# Nanobody design against an LpdD-like chaperone-like domain-containing protein

The target was an LpdD-like chaperone-like domain-containing protein from a Deltaproteobacteria bacterium.

Target sequence: MAEGPWQVSERKGRLEVTAWVKALGEDLVVLLFGGAKPHIGAVGMAEPRPSLRDPKEISATSSVFTFLGHKEDVVAKAVAEDLAKALNRKVVVVAGMHWEGLREEEVEEVLRLCEALTRRIIEGFGGEV

Starting nanobody, numbered sequentially along the chain: QVQLQESGGGLVQSGGSLRLSCAASRNSSINLGTGWYRQAPGNQRELVASIVSLLGINYVDSVKGRFTISRDIAENTVYLQMNSLNPEDTAVYYCKGYFWSGGVFSTYWGKGTQVTVSS

Predicted complex (target, then binder):
Amino acid sequence: MAEGPWQVSERKGRLEVTAWVKALGEDLVVLLFGGAKPHIGAVGMAEPRPSLRDPKEISATSSVFTFLGHKEDVVAKAVAEDLAKALNRKVVVVAGMHWEGLREEEVEEVLRLCEALTRRIIEGFGGEV
Amino acid sequence: QVQLQESGGGLVQSGGSLRLSCAASRNSSINLGTGWYRQAPGNQRELVASIVSLLGINYVDSVKGRFTISRDIAENTVYLQMNSLNPEDTAVYYCKGYFWSGGVFSTYWGKGTQVTVSS
């Protein structure tokens, strides 16, 4: 199960986000999608490294490539960074999410759902949050 | 803790162009995006254009086709390209940043930059 592939979802009302998770050896691939039209909007990438402040702590270097505007770029990058730090693994997150008429307060809820999925992925690999 | 700095304002003749920039200072929060607002003397501050994660890009009708909002993630900067300016666009332009950190959604305003369009 932990090495994948497997799926988990989080939902609040009409907002549902799904993570598809697969380990590629030591590395991790996550597909993060939600809404009416799954697609590829952005690719977030993160690589773990020792923290400059405390070499015993794990930090991460991250980047993102965006295909269509700025919709999923921030989320893809953030999730990749959090997973890389928590799991000490190279991570790629491919994100595609779309809801018609999405409101500003619903963005907050999507972010909470993505954070919950991130915790579940970390727990699935025996990491701590 | 986030500081936003607008630049690019000034005086321009009708029909001209300006490009505004909104740069965010060093911060550890997730930068969800930016909205550009404007306020003419005696009026309420109004949305002009925004680019916000998951919400996409939005423009008020009066600027559609003339203004273009864009984002440089590497430079942590949002731009507003303003073309075909007319005197009705005269206002102080403010950027509003949207940030997420540890379950907390926060917004910050820049100090504003004056745009004056002469006839």
């Amino acid at each position: 199960m932990a090495e994948g592939p497997w799926q988990v979802s989080e939902r609040k009302g009409r907002l549902e986000v799904t993570a598809w998770v697969k380990a590629l050896g030591e590395d991790l691939v996550v597909l993060l999608f939600g809404g009416a039209k799954p697609h590829i909007g952005a690719v977030g990438m993160a690589e773990p490294r020792p923290s400059l402040r405390d070499p015993k702590e794990i930090s991460a270097t991250s980047s993102v490539f965006t295909f269509l505007g700025h919709k999923e770029d921030v989320v893809a990058k953030a999730v990749a960074e959090d997973l890389a730090k928590a799991l000490n693994r190279k991570v790629v997150v491919v994100a595609g999410m779309h809801w018609e008429g999405l409101r500003e307060e619903e963005v907050e809820e999507v972010l909470r759902l993505c954070e919950a999925l991130t915790r579940r992925i970390i727990e699935g690999f025996g990491g701590e949050v | 803790q986030v500081q936003l700095q607008e630049s690019g304002g000034g005086l321009v003749q009708s029909g001209g162009s300006l490009r505004l920039s909104c740069a965010a200072s060093r911060n550890s929060s997730i930068n969800l995006g930016t909205g550009w607002y404007r306020q003419a003397p005696g009026n309420q501050r109004e949305l002009v254009a925004s680019i916000v994660s998951l919400l996409g890009i939005n423009y008020v009708d009066s600027v559609k086709g003339r203004f273009t909002i864009s984002r440089d993630i590497a430079e942590n900067t949002v731009y507003l390209q303003m073309n075909s300016l007319n005197p009705e666009d005269t206002a102080v332009y403010y950027c509003k940043g949207y940030f997420w950190s540890g379950g907390v959604f926060s917004t910050y305003w820049g100090k504003g930059t004056q745009v004056t369009v002469s006839s």

All structures and outcomes here were computed, and none was measured in an assay.

## Round 1: W100V

Relative to the starting design, W100V sharply reduced predicted binding. Trp100, in the binder's CDR3, had rested against the target's helical residues Leu111 and Glu115. With valine there, no reliable pose emerged, so the reason is uncertain, but a small branched side chain probably could not replace the broad indole ring. The swap was dropped.

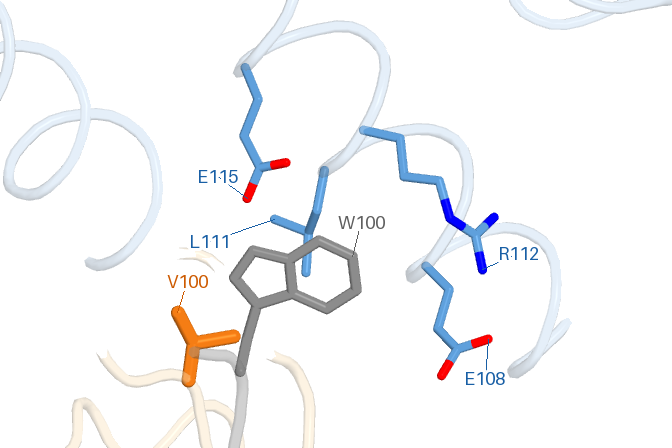
W100V near target Glu108, Leu111, Arg112 and Glu115, with the old side chain gray, the new one orange and target residues blue. The close-ups each come from a single predicted structure, whose polar contacts are dashed; only those that persist from model to model count as bonds in the text.

## Round 2: F105Y

In the F105Y variant, predicted recognition of the target was about equal to that of the starting design. Phe105 in CDR3 had only grazed target Glu108. Tyrosine lay against that residue and added a hydrogen bond to target Glu104. The gain may have been offset because the hydroxyl and carboxylate could already bond with water. Phe105 stayed.

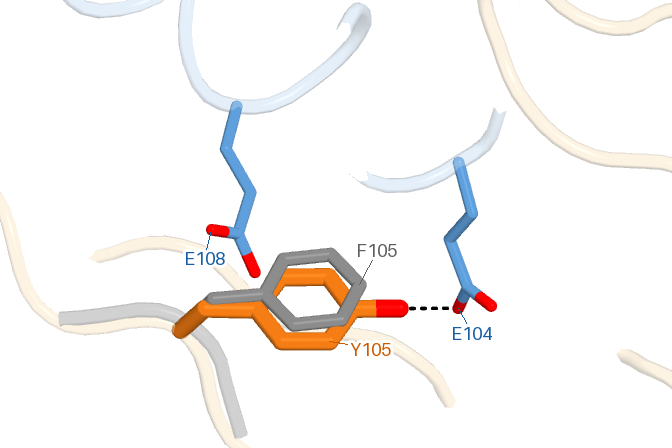
F105Y with target Glu104 and Glu108.

## Round 3: G102R

As for G102R, the binder ended up binding better in the model. Gly102 in CDR3 had no consistent partner, whereas arginine formed a salt bridge with target Glu57, a likely source of the gain. Elsewhere, binder Ser50 gained a hydrogen bond to target Glu104 and binder Leu54 met Glu72, while binder Ile30 left Val74. This variant became the current lead.

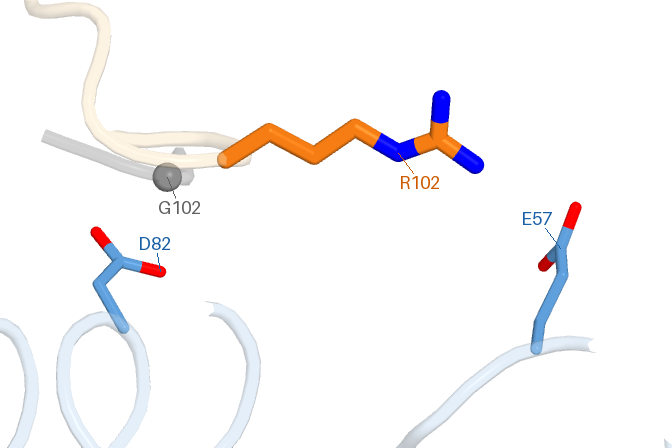
G102R with target Glu57 and Asp82, the old binder laid onto the new pose.

## Round 4: Y98K

Y98K lowered predicted affinity far below that of the current lead. Tyr98 in CDR3 had leaned on target Glu104 and hydrogen-bonded to it. Lysine formed a salt bridge with target Glu108 instead, but binder Lys96 lost its own bridge to that residue. The pose shifted, and the contacts of binder Leu32 with Val74 and binder Ser50 with Glu104 disappeared. The new charge seemed to displace an existing pairing, and it was not kept.

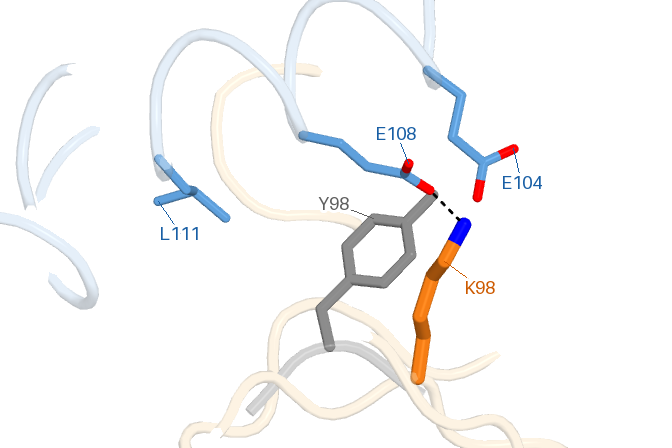
Y98K with target Glu104, Glu108 and Leu111.

## Round 5: Y98N

In a word, the prediction for Y98N was worse. Asparagine gave up the tyrosine's contact with target Glu104 and only brushed Glu108, although binder Leu55 moved against Glu104. Together with the lysine result, this suggested that position 98 benefited from nonpolar bulk, which a short amide lacks. Tyr98 stayed.

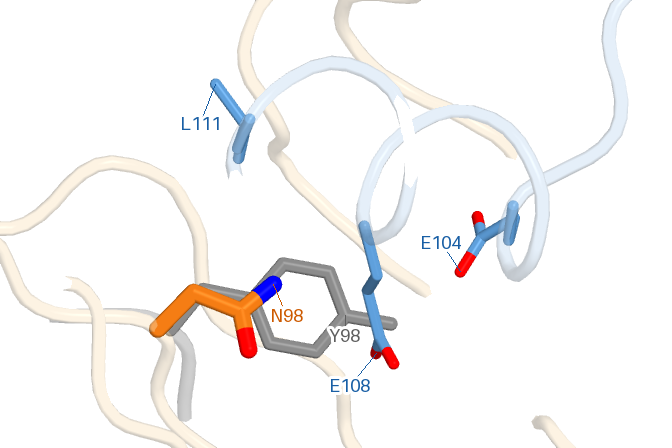
Y98N with target Glu104, Glu108 and Leu111.

## Round 6: G103A

G103A improved predicted binding over the current lead. Gly103 in CDR3 had made a backbone hydrogen bond to target Asp82. Alanine kept it, added a backbone bond to target Arg119 and nestled against Thr118. Its methyl group probably filled a small space beside these helices while restricting the loop's flexibility. The swap was carried forward.

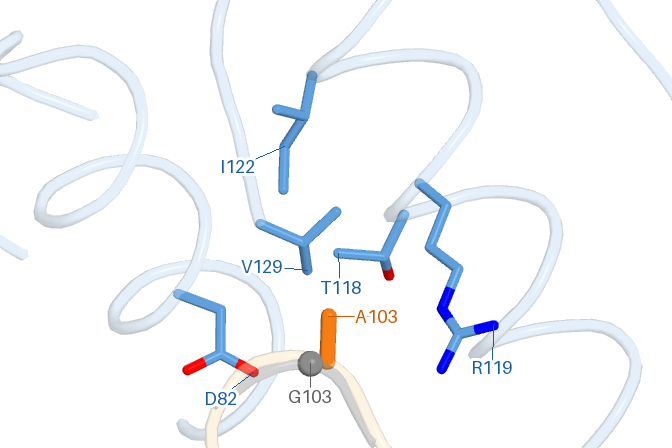
G103A with target Asp82, Thr118, Arg119, Ile122 and Val129.

## Round 7: V104T

In the V104T variant, modelled recognition was better than in the current lead. Val104 in CDR3 had only skimmed target Glu115 and Arg119. Threonine, similar in shape but carrying a hydroxyl, hydrogen-bonded to Arg119 and so appeared better suited to these charged neighbours. Binder Ala103 also reached target Val129. The lead now carried G102R/G103A/V104T.

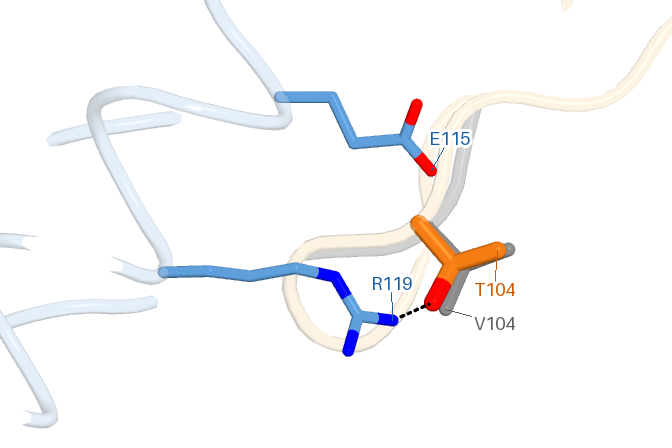
V104T with target Glu115 and Arg119.

## Round 8: A103G

With the reversion A103G, the binder was predicted to bind far worse. Glycine retained the backbone bond to target Asp82 but lost the one to Arg119, along with the contacts to Thr118 and Val129. Binder Thr104 also let go of Arg119, and new contacts elsewhere did not compensate. The methyl group thus seemed to help position its neighbour too. Ala103 stayed.

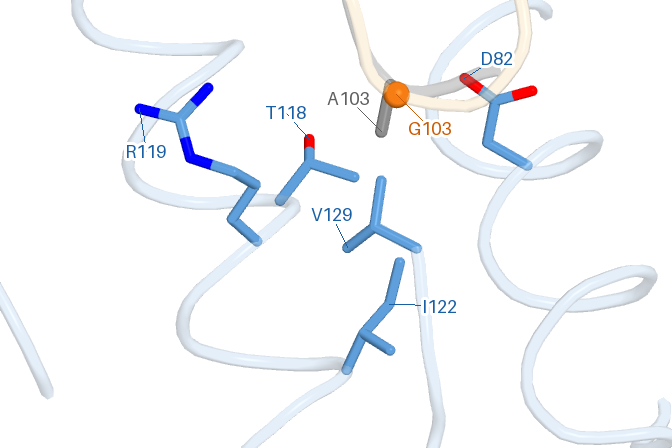
A103G with target Asp82, Thr118, Arg119, Ile122 and Val129.

## Round 9: S53E/F105E

S53E/F105E greatly lowered predicted affinity. In CDR2, Ser53 had made only slight contact around target Lys71 and Val74. Glutamate there hydrogen-bonded to the target backbone from Asp73 to Val75, but sat close to the like charge of Asp73.

In the current lead, Phe105 lay along target Glu108, Leu111, Arg112 and Glu115, with a backbone bond to Glu115. Its glutamate replacement held no lasting contact, and binder Ala103 lost its backbone bonds. Charge repulsion and loss of the ring were both plausible causes, but could not be separated. Both swaps were dropped.

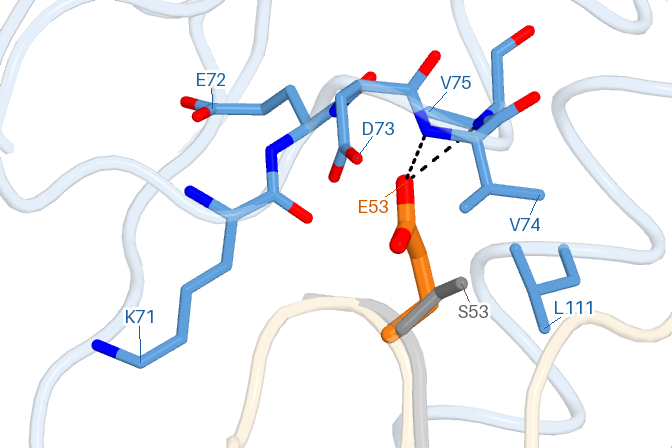
S53E with target Lys71, Glu72, Asp73, Val74, Val75 and Leu111.

## Round 10: T104S/F105R

Summed up briefly, T104S/F105R was far worse in predicted binding. Serine at binder position 104 lost the hydrogen bond to target Arg119. Arginine at 105 formed a salt bridge with target Glu108 but abandoned Leu111, Arg112 and Glu115, and binder Ala103 again lost its backbone bonds. The pair appeared to loosen this stretch of CDR3, though neither swap could be blamed alone. Neither was kept.

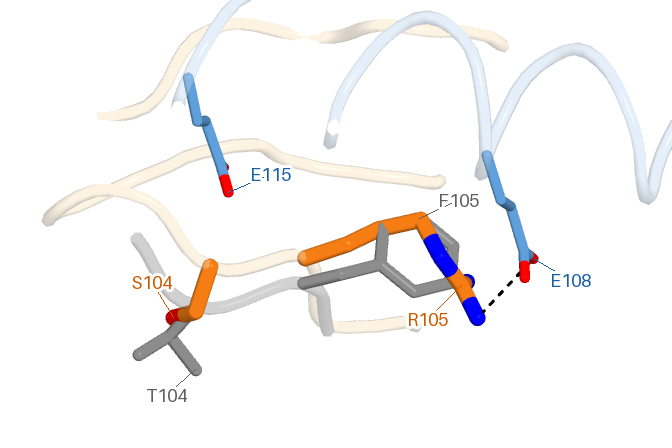
T104S/F105R with target Glu108 and Glu115, the old binder laid onto the new pose.

## Round 11: L54A

L54A reduced predicted binding relative to the current lead. Leu54 in CDR2 had fitted against target Glu72, Val75 and Val110, with a backbone-to-backbone hydrogen bond to Lys71. Alanine kept only Val75, probably being too short to fill this largely hydrophobic site. At target Glu104, a hydrogen bond from binder Tyr37 replaced the one from Ser50. Leu54 stayed.

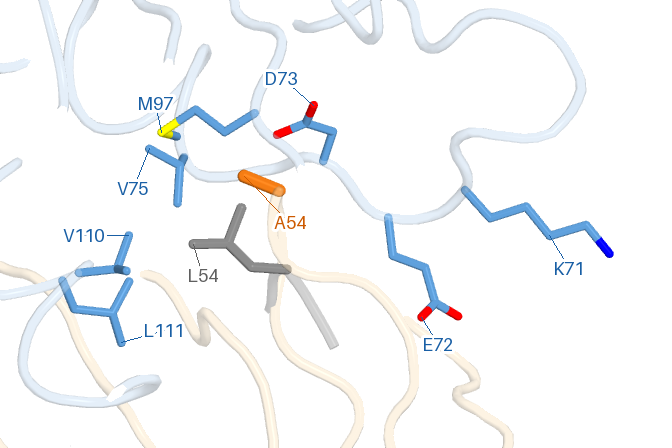
L54A with target Lys71, Glu72, Asp73, Val75, Met97, Val110 and Leu111.

## Round 12: T107I

In the T107I variant, predicted recognition roughly matched the current lead. Thr107 in CDR3 had sat at the fringe of target Glu108 and Arg112. Isoleucine made firmer contact with Glu108, as did binder Tyr98, while framework Leu47 lost touch with target Glu104. These changes may have cancelled out, and Thr107 was retained.

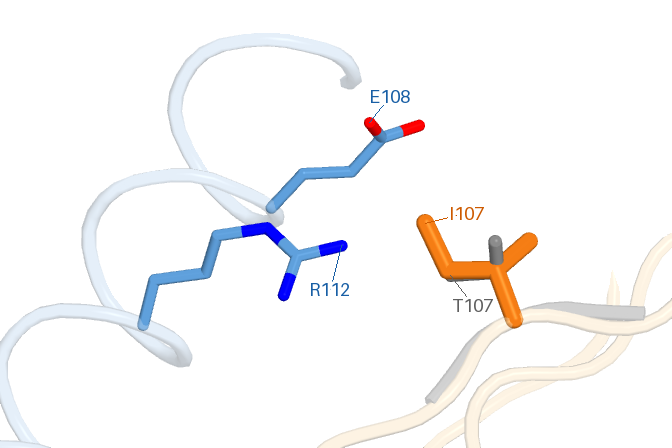
T107I with target Glu108 and Arg112.

## Round 13: A103G/T107S

As for A103G/T107S, the binder ended up with much weaker predicted binding. Ser107 gained a hydrogen bond to target Glu108, but Gly103 again lost target Thr118, Arg119 and Val129. Because A103G alone had caused a large drop, it was the likely cause here, and the serine did not rescue it. Both were discarded.

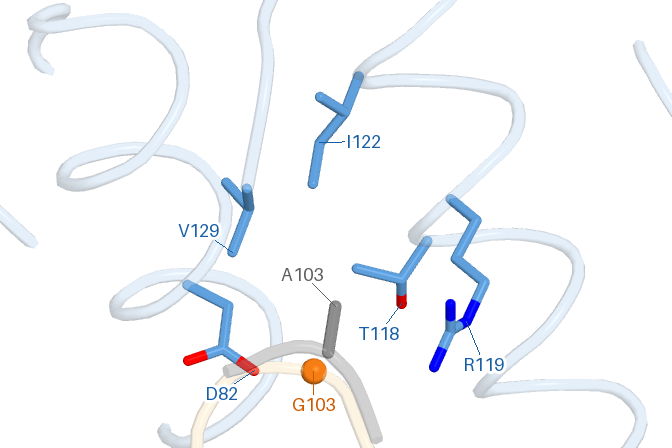
A103G with target Asp82, Thr118, Arg119, Ile122 and Val129.

## Round 14: Y98L/S101R

Y98L/S101R raised predicted affinity above that of the current lead. By this stage binder Tyr98 only grazed target Glu104, Glu108 and Leu111, whereas leucine settled against Glu108, consistent with a preference for nonpolar bulk. In the same loop, Ser101 had brushed target Asp82, and arginine found no regular partner, though its charge might have suited the acidic surroundings. Neither swap was tested alone, so the credit went to the pair, and both were carried forward.

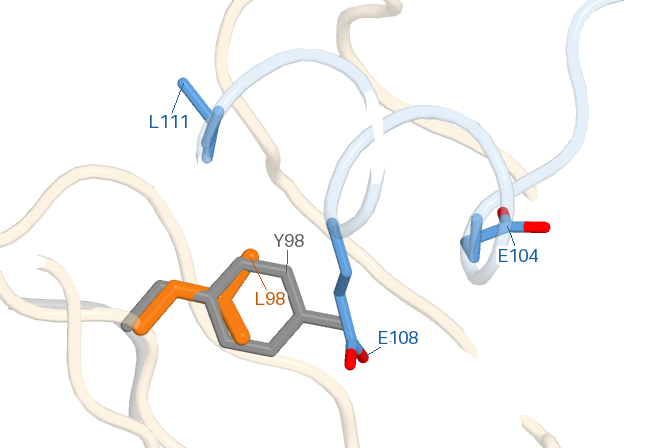
Y98L with target Glu104, Glu108 and Leu111.

## Round 15: L54A

On the updated lead, the one-word prediction for L54A was worse. Binder Leu54 had been contacting target Glu72, Met97 and Val110 and bonding to the Lys71 backbone. Alanine lost all of these and touched Asp73 instead, while binder Ser50 and Leu55 released target Glu104. Side-chain length again seemed important for seating CDR2, and the swap was dropped.

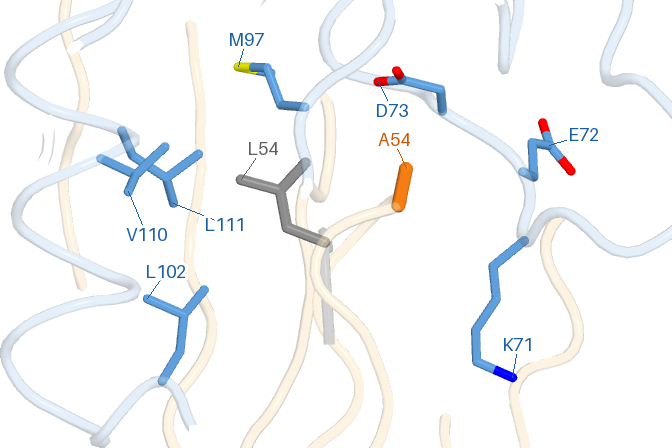
L54A with target Lys71, Glu72, Asp73, Met97, Leu102, Val110 and Leu111.

## Round 16: W100F

W100F cut predicted binding steeply. In the current lead, binder Trp100 lay between two target helices, touching Ala78, Val79, Cys114, Glu115 and Thr118 and hydrogen-bonding to Asp82. Phenylalanine still met Ala78, Asp82 and Glu115, but lost Val79, Cys114, Thr118 and the hydrogen bond. Taken with W100V, this suggested that the site needed the indole's size and perhaps its NH donor. Trp100 stayed.

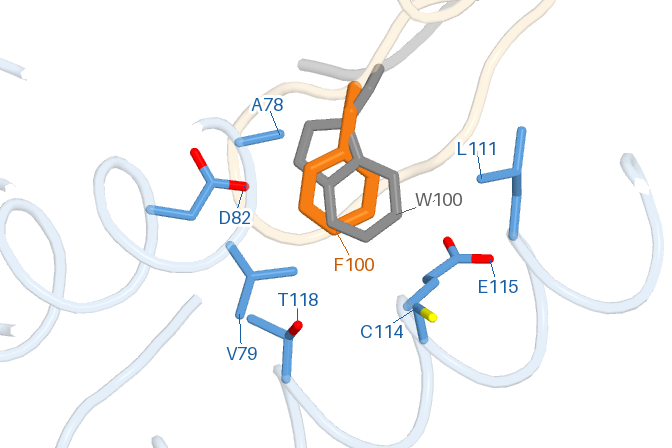
W100F with target Ala78, Val79, Asp82, Leu111, Cys114, Glu115 and Thr118.

## Round 17: L54N

In the L54N variant, predicted recognition was poorer than in the current lead. Asparagine touched target Lys71 and hydrogen-bonded to Asp73, but lost the Lys71 backbone bond and the contacts with Glu72, Met97 and Val110. Binder Leu55 also left target Leu102 and Glu104. Although close to leucine in size, the polar amide apparently could not replace its hydrophobic fit. Leu54 was retained.

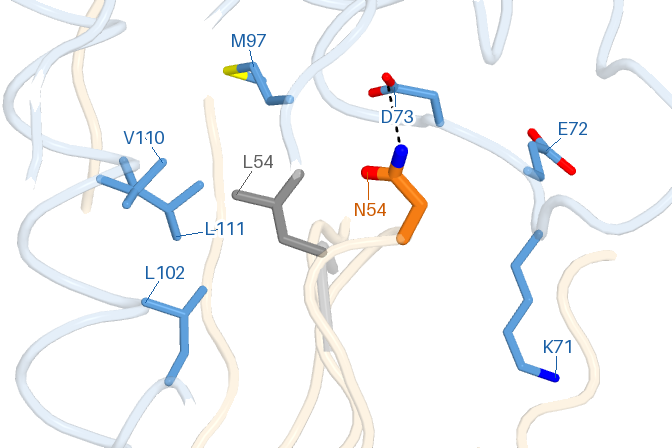
L54N with target Lys71, Glu72, Asp73, Met97, Leu102, Val110 and Leu111.

## The final design

The best design overall was the lead from round 14, carrying Y98L/S101R/G102R/G103A/V104T, all in CDR3. It was predicted to bind far better than the starting nanobody, with a confidently modelled interface.

Final sequence: QVQLQESGGGLVQSGGSLRLSCAASRNSSINLGTGWYRQAPGNQRELVASIVSLLGINYVDSVKGRFTISRDIAENTVYLQMNSLNPEDTAVYYCKGLFWRRATFSTYWGKGTQVTVSS

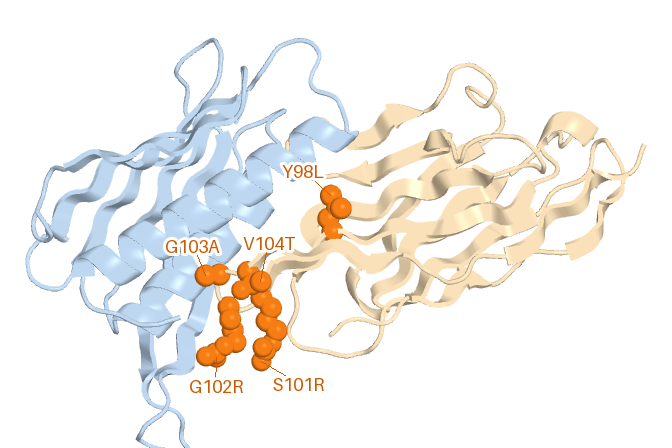
The whole final complex, with the target pale blue, the binder pale orange and side chains that differ from the start as orange spheres.

## What this target wants from a binder

The predictions favored nonpolar anchors of the right size. Binder position 100 needed tryptophan between the target's helices, within bonding reach of Asp82. Position 54 preferred leucine against target Met97 and Val110, with its backbone paired to Lys71. An aromatic ring at 105 covered the target helix from Glu108 to Glu115, although the evidence against charged replacements came only from paired swaps. Binder Ile30, Leu32, Val52 and Leu55 added hydrophobic contact but were never varied.

Around these anchors, the models favored alanine at binder position 103 against target Thr118 and Val129, and threonine at 104 bonding to target Arg119. Arginine at 102 helped, although its bridge to target Glu57 was not among the final contacts. Leu98 and Arg101 were supported only together. Binder Ser50 and Lys96 paired with target Glu104 and Glu108, respectively.

The predictions argued against shrinking Trp100, shortening Leu54 or making it polar, returning 103 to glycine, and placing lysine or asparagine at 98. More tentatively, they disfavored acidic side chains near the target's own acidic residues. A new salt bridge or hydrogen bond did not improve predicted binding when it came at the cost of a well-fitted nonpolar side chain.